# Designing a nanobody against a reverse transcriptase zinc-binding domain-containing protein

The target is a reverse transcriptase zinc-binding domain-containing protein from Asteroideae.

Target sequence, possibly a single domain: MKWKGWTSLKCKVMVWRAAINRLPTKDALLARGVSVQNQLCDFCSSAVESSNHLFTGCSFADEFWSRVASWCRIPPIYAFEVTDLVDLADYQGTTSIGKYILRGILITSIWALWNERNNRIFKDTKRRAIEVVEHIKSMSFFWIRNRSRFKDLDWIAWCNYPLSLL

Starting nanobody, numbered sequentially along its chain: QVQLQESGGGLVQPGGSLRLSCAASGTTLSEAGVGWYRQAPGKERELVASIFKDGYTEYAESVEGRFTISRDNVKNTLYLQMNSLKPEDTAMYYCRDIRTDSWGQGTQVTVSS

Modelled complex:
């Protein structure tokens, strides 16, 4: 792993595996000869599940990233690969602290999409994109307050504009 | 207006167990992330365990496998089951809803022979 951050180790490891295309997505399982009964994406049911589709190409992902961009007050997120999402913070016109905060949010967001995909497959539960984003706000708030120097963050400010601290 | 009342602490021997409770009023624990924190003498408060709206839980490395956080949405109560207690678990324990900056009085856990 090549970044410092305030998200959990499990989150960082999962996102790293996504970035090197080592998640057990349905297309990867099929390529290894593992039987998969339903190859379609559980978000949209319109395309085969691949890592790039799940995180960047799906209509659910499009809505999700639109809401993350709005929350962070950054330009619309446009990505072809998972690595584009991970690297996005590097190209924002903001401070080093702003990049640090935004990268953690992006990493948390990728992890949350994977968890929602797993919830739909293994727990037969579905959340709307807005509900997944609301969950990210609380989870990232707990992580940044407890795993970084930003111990005095305000919850309402975080929910409204996490980069306002800059 | 928001009040969190911790209870269930006490003196136990190493290897023992305790169950902490946190009763909430003025807030609904099921609607946000909530956590247990502890503060040992001379140290900063640290997050020990958290449970989120969807039931996802997370633990500090030092307590993983020994502590279990849970929530009773009907009673609006948060729990921490602490097993295999060690002297290093000695601390004042607090619960907290992420939407508040207030701390309660806490409940003391002392692990000593």

All structures and binding effects described here are predicted by computation, and none has been measured.

## Design 1

Problem. The parent, meaning the best design so far, is initially the starting nanobody. What does the CDR1 replacement G35S do to it?

Solution. The design underperforms in silico and is dropped. Binder Gly35 only grazes target Phe142, and the serine version cannot be placed reliably. There may be little room for a side chain here.

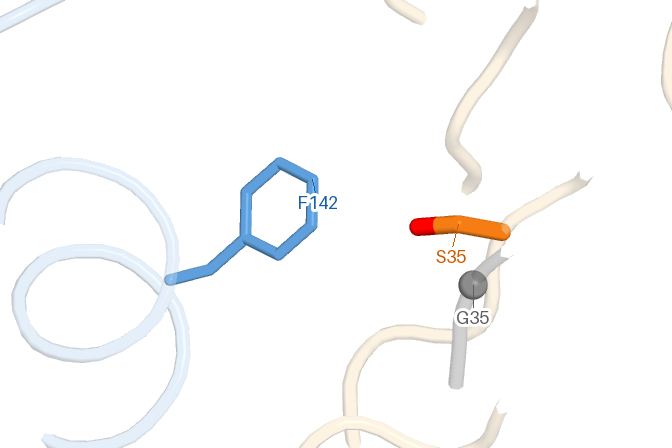
G35S near target Phe142, with the old residue gray, the new one orange and target residues blue. Here and below, any dashes link polar atoms that lie close in one sampled model; only those that persist from model to model count as bonds in the text.

## Design 2

Problem. How does G33S/F52L/Y56D, spanning CDR1 and CDR2, fare?

Solution. It is predicted to bind far worse. In the parent, Gly33 skims target Ser138 and Phe142, Phe52 lies against target His135, Met139 and Phe142, and Tyr56 meets target Trp111 and Met139. No dependable complex emerges, plausibly because two rings are removed from a largely hydrophobic surface.

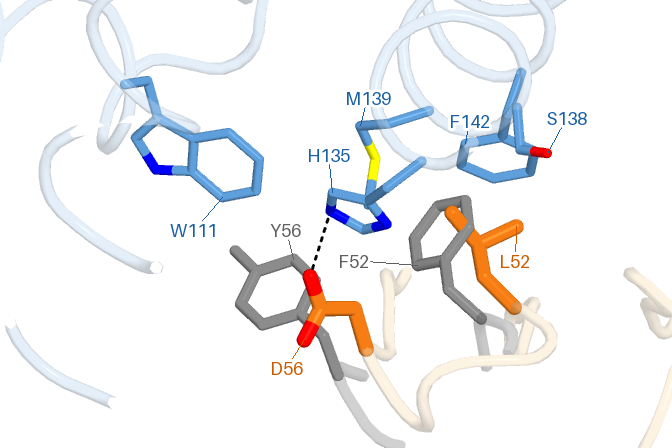
F52L and Y56D with target Trp111, His135, Ser138, Met139 and Phe142.

## Design 3

Problem. What follows from I98E in CDR3?

Solution. This replacement is predicted to be severely damaging. Binder Ile98 nestles among target Ser138, Phe141, Phe142 and Trp155. The glutamate's position is uncertain, but burying a charge among these rings would probably be costly.

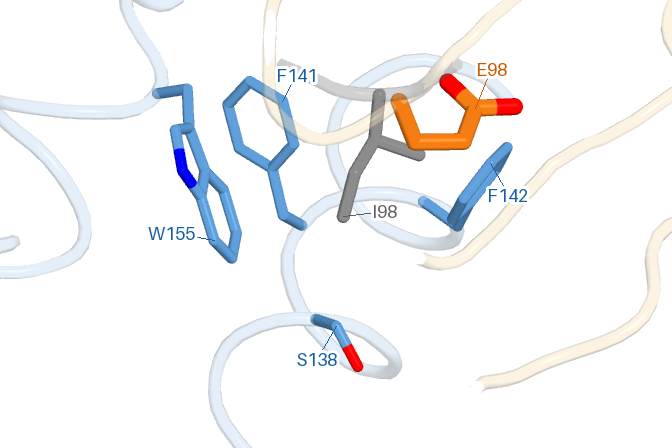
I98E overlaid on the parent's pose, with target Ser138, Phe141, Phe142 and Trp155.

## Design 4

Problem. How does G33W/F52Y/D101N, which alters every CDR, compare with the parent?

Solution. It underperforms badly in silico, without a trustworthy binding mode. Binder positions 33 and 52 both grow beside target Phe142, while Asn101 lacks the charge that paired Asp101 with target Arg145. Crowding, the missing salt bridge or both could be responsible.

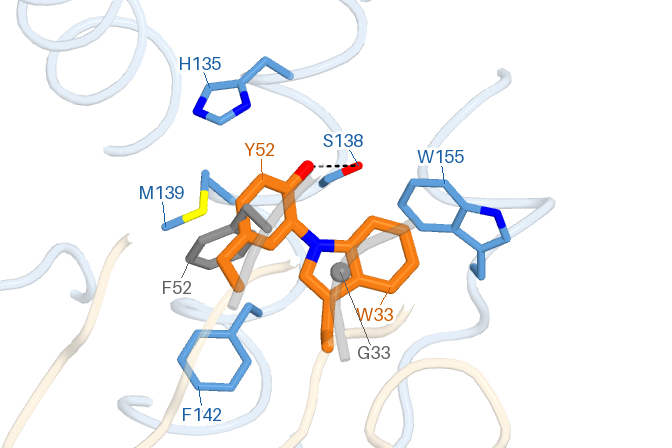
F52Y and G33W with target His135, Ser138, Met139, Phe142 and Trp155.

## Design 5

Problem. What does R96M/R99L/D101E in CDR3 do?

Solution. The design is predicted to bind worse. It removes binder Arg96 from beside the similarly charged target Arg145, but also replaces Arg99, which rests on target Trp155, and lengthens Asp101, the salt-bridge partner of Arg145. The new geometry is unresolved, and these effects cannot be separated.

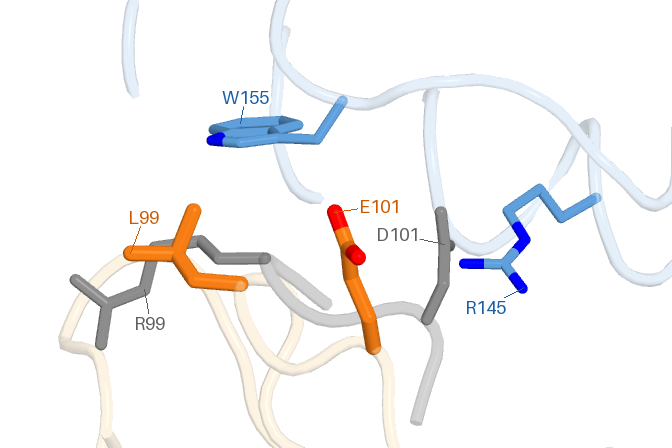
D101E and R99L with target Arg145 and Trp155.

## Design 6

Problem. How does R96W in CDR3 fare?

Solution. It greatly outperforms the parent in silico and takes its place. Where binder Arg96 held a positive charge near target Arg145, Trp96 lies against Phe141, Phe142 and Arg145 itself. Trading repulsion for aromatic packing probably explains the gain.

Elsewhere, binder Ala32 gains a backbone hydrogen bond to target Ser138 and contact with Trp155, and binder Tyr56 gains a hydrogen bond to target Lys10. Binder Asp54 loses its hold on target His135, and binder Glu58 its salt bridge to target Arg147.

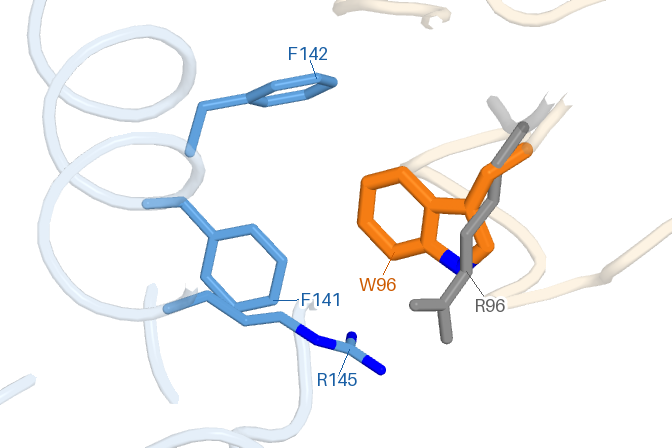
R96W with target Phe141, Phe142 and Arg145.

## Design 7

Problem. With Trp96 carried forward, what is the effect of G33L/S50N/F52N in CDR1 and CDR2?

Solution. The combination is predicted to be highly damaging. All three original binder residues touch target Phe142, and Phe52 also covers target His135, Ser138 and Met139. The design has no convincing placement. Exchanging that ring for a polar amide is one possible cause.

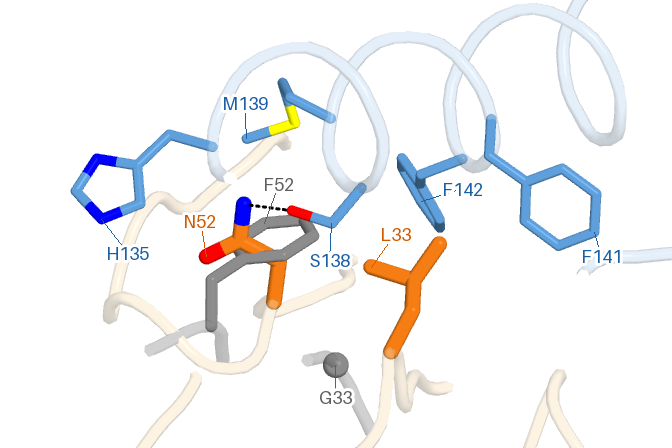
F52N and G33L with target His135, Ser138, Met139, Phe141 and Phe142.

## Design 8

Problem. What happens with Y56A in CDR2?

Solution. Predicted binding is far worse. Binder Tyr56 hydrogen-bonds to target Lys10 and leans on Trp111, His135 and Met139, whereas alanine only brushes His135. Binder Glu58 gains contact with target Met139 but loses its hydrogen bond to Trp143, and binder Arg99 leaves target Trp155. The tyrosine seems to steady the wider interface.

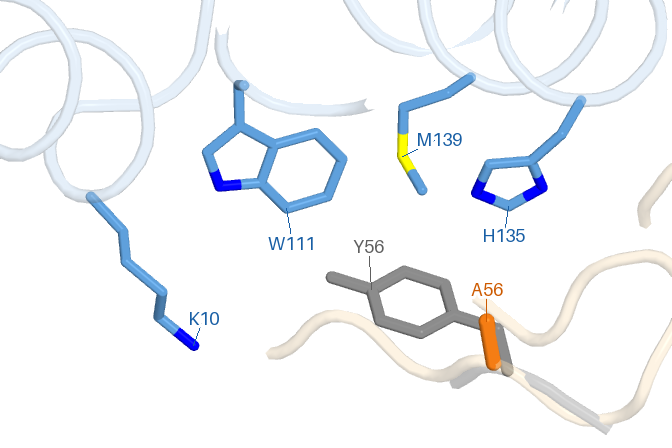
Y56A with target Lys10, Trp111, His135 and Met139.

## Design 9

Problem. Does W96Y in CDR3 help or hurt?

Solution. It underperforms in silico, so Trp96 stays. Binder Tyr96 keeps contact with target Phe142 and hydrogen-bonds to Arg145, but no longer packs against Phe141. The contacts that binder Ala32 and Tyr56 gained in design 6 also disappear. The new hydrogen bond apparently does not repay these losses.

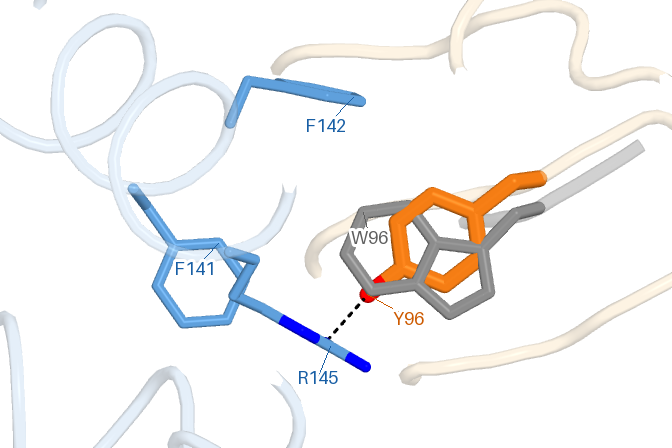
W96Y with target Phe141, Phe142 and Arg145.

## Design 10

Problem. How does I98P in CDR3 compare with the parent?

Solution. It is predicted to bind worse. Of the isoleucine's target partners, Ser138, Phe141, Phe142 and Trp155, proline retains only Phe141, and binder Tyr56 loses its hydrogen bond to target Lys10. Together with I98E, this suggests that the site prefers a nonpolar side chain with some reach.

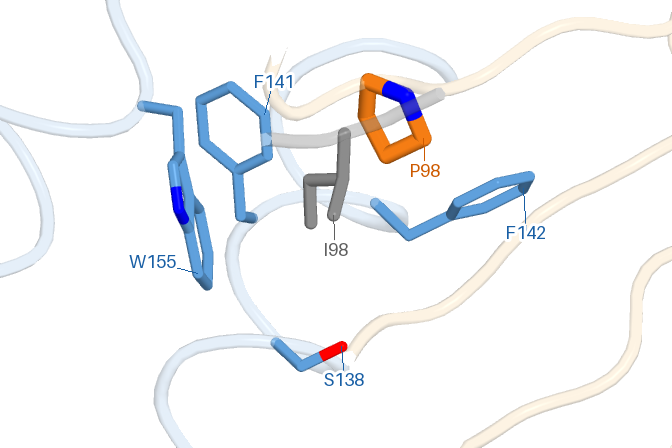
I98P with target Ser138, Phe141, Phe142 and Trp155.

## Design 11

Problem. What does F52A in CDR2 do?

Solution. The replacement is predicted to be very damaging, leaving no credible complex. A methyl group presumably cannot cover target His135, Ser138, Met139 and Phe142 as the ring does. Unlike the earlier combinations, this design isolates the importance of binder Phe52.

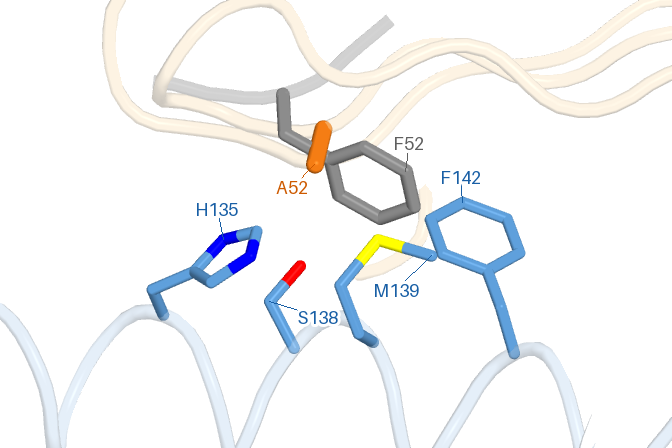
F52A with target His135, Ser138, Met139 and Phe142.

## Design 12

Problem. What follows from S50Y/W96F/R99Y, across CDR2 and CDR3?

Solution. This design is predicted to bind better and becomes the parent. Binder Tyr50 keeps the serine's contact with target Phe142, and Tyr99 spans target Phe141 and Trp155, where arginine met only Trp155. Binder Phe96 gives up the tryptophan's packing and just grazes target Arg145.

Binder Asp54 regains its hydrogen bond to target His135, while binder Glu58 recovers its salt bridge to target Arg147 and reaches Phe142. Binder Ala32 loses target Ser138 and Trp155, and binder Leu47 loses target Asn146. Tyr99 may take over the covering of Phe141, but no single replacement can be credited.

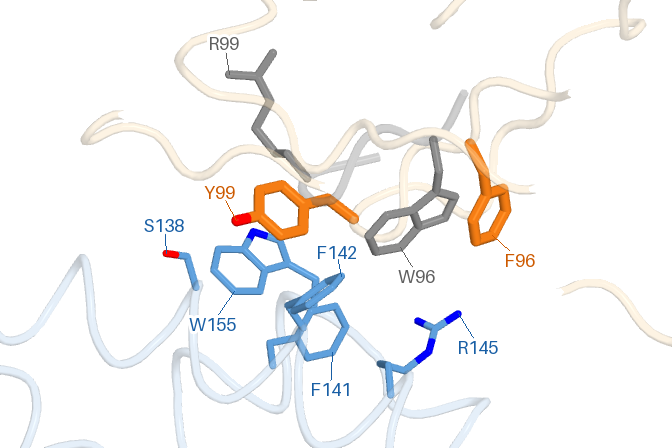
R99Y and W96F with target Ser138, Phe141, Phe142, Arg145 and Trp155.

## Design 13

Problem. On this new parent, how does Y56E in CDR2 fare?

Solution. It underperforms heavily in silico. Binder Tyr56 rests against target Trp111, whereas glutamate makes only glancing contact with target Lys123. The backbone of binder Ile98 also loses its hydrogen bond to target Arg145. A carboxylate appears to be a poor substitute for ring packing.

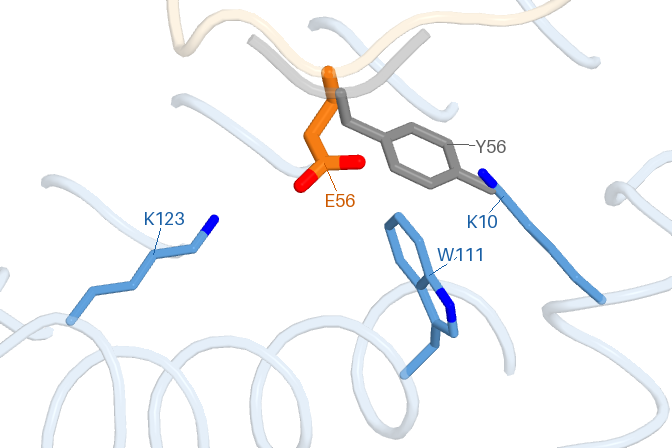
Y56E with target Lys10, Trp111 and Lys123.

## Design 14

Problem. What about the opposite charge, Y56R?

Solution. It too is predicted to bind far worse, with no reliable arrangement on the target. Since alanine, glutamate and arginine all fall short, losing the tyrosine's fit against target Trp111 is a likelier explanation than any particular charge.

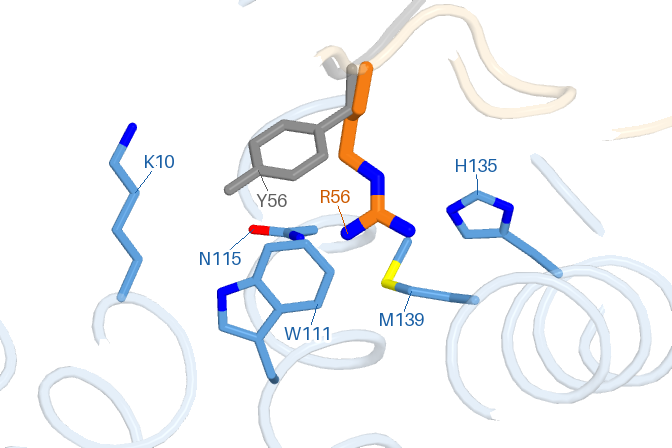
Y56R overlaid on the parent's pose, with target Lys10, Trp111, Asn115, His135 and Met139.

## Design 15

Problem. What is the effect of Y50S/Y56R/D101L in CDR2 and CDR3?

Solution. The set is predicted to be strongly damaging. It removes binder rings from target Phe142 and Trp111, along with the charge that pairs with target Arg145, and the new contacts are uncertain. Y56R alone already causes a large loss, so little can be inferred about the other replacements.

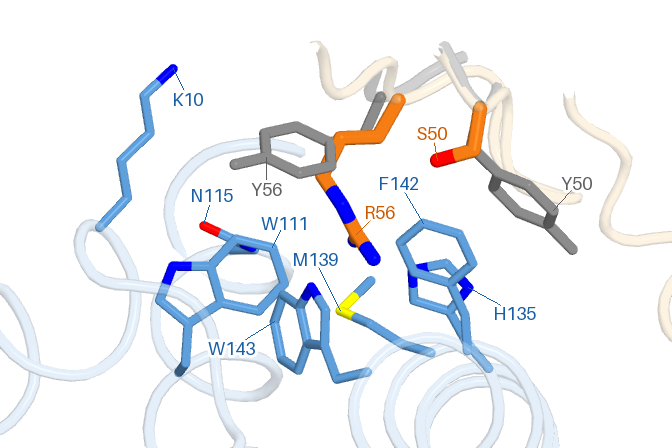
Y56R and Y50S overlaid on the parent's pose, with target residues including Trp111, Met139 and Phe142.

## Design 16

Problem. Does Y50F in CDR2 help or hurt?

Solution. It underperforms by a wide margin in silico. Both rings sit against target Phe142, so the contacts do not explain the result. The hydroxyl is the only chemical difference, and its role is unclear.

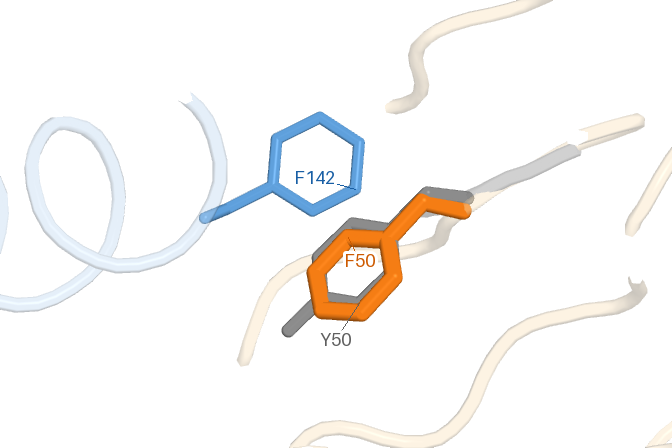
Y50F with target Phe142.

## Design 17

Problem. How does F52G/Y56W/E58Y in CDR2 fare?

Solution. It is predicted to bind much worse and cannot be positioned with confidence. The binder gives up Phe52 against target Met139 and Phe142, enlarges the ring beside target Trp111, and loses the carboxylate that engages target Trp143 and Arg147. Given F52A, the glycine may be enough to explain this.

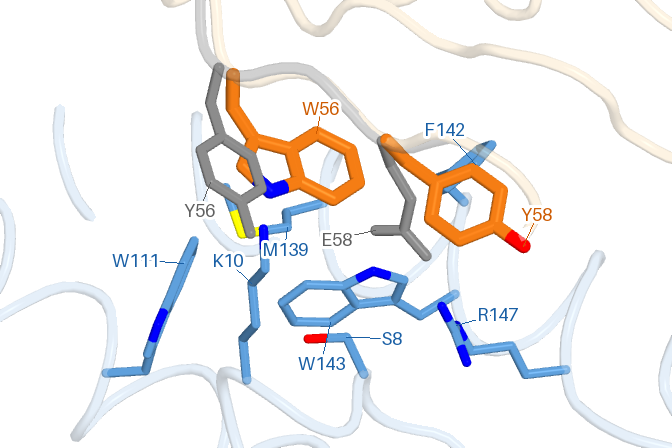
E58Y and Y56W overlaid on the parent's pose, with target residues including Trp111, Phe142, Trp143 and Arg147.

## What this target wants from a binder

The best overall is design 12, which differs from the start by S50Y/R96F/R99Y. It is predicted to bind far better than the starting nanobody, with moderate confidence in its modelled interface.

Final sequence: QVQLQESGGGLVQPGGSLRLSCAASGTTLSEAGVGWYRQAPGKERELVAYIFKDGYTEYAESVEGRFTISRDNVKNTLYLQMNSLKPEDTAMYYCFDIYTDSWGQGTQVTVSS

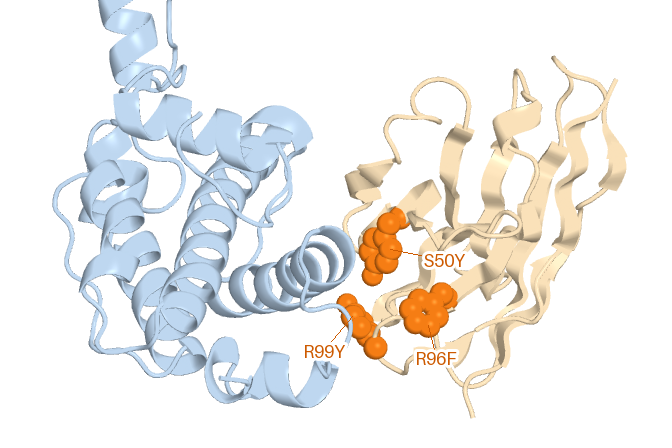
The final complex, with the target pale blue, the binder pale orange and side chains that differ from the start as orange spheres.

The predictions favor aromatic and nonpolar cover over the target's helical surface around Phe141 and Phe142. Single replacements support binder Phe52 against target Met139 and Phe142, Tyr56 against target Trp111, and Ile98 against target Phe141 and Phe142. At binder position 50, tyrosine is strongly preferred to phenylalanine. At 96, tryptophan outperforms arginine and tyrosine in silico, while Phe96 and Tyr99 are supported only together with Tyr50.

Polar contacts surround this core, although none is tested alone. Binder Tyr37 and Asp54 hydrogen-bond to target Asn146 and His135, respectively, and the acidic binder residues Glu58 and Asp101 pair with target Arg147 and Arg145.

The predictions disfavor arginine at binder position 96 beside target Arg145, a small residue at 52, a small or charged one at 56, glutamate or proline at 98, and serine in place of Gly35.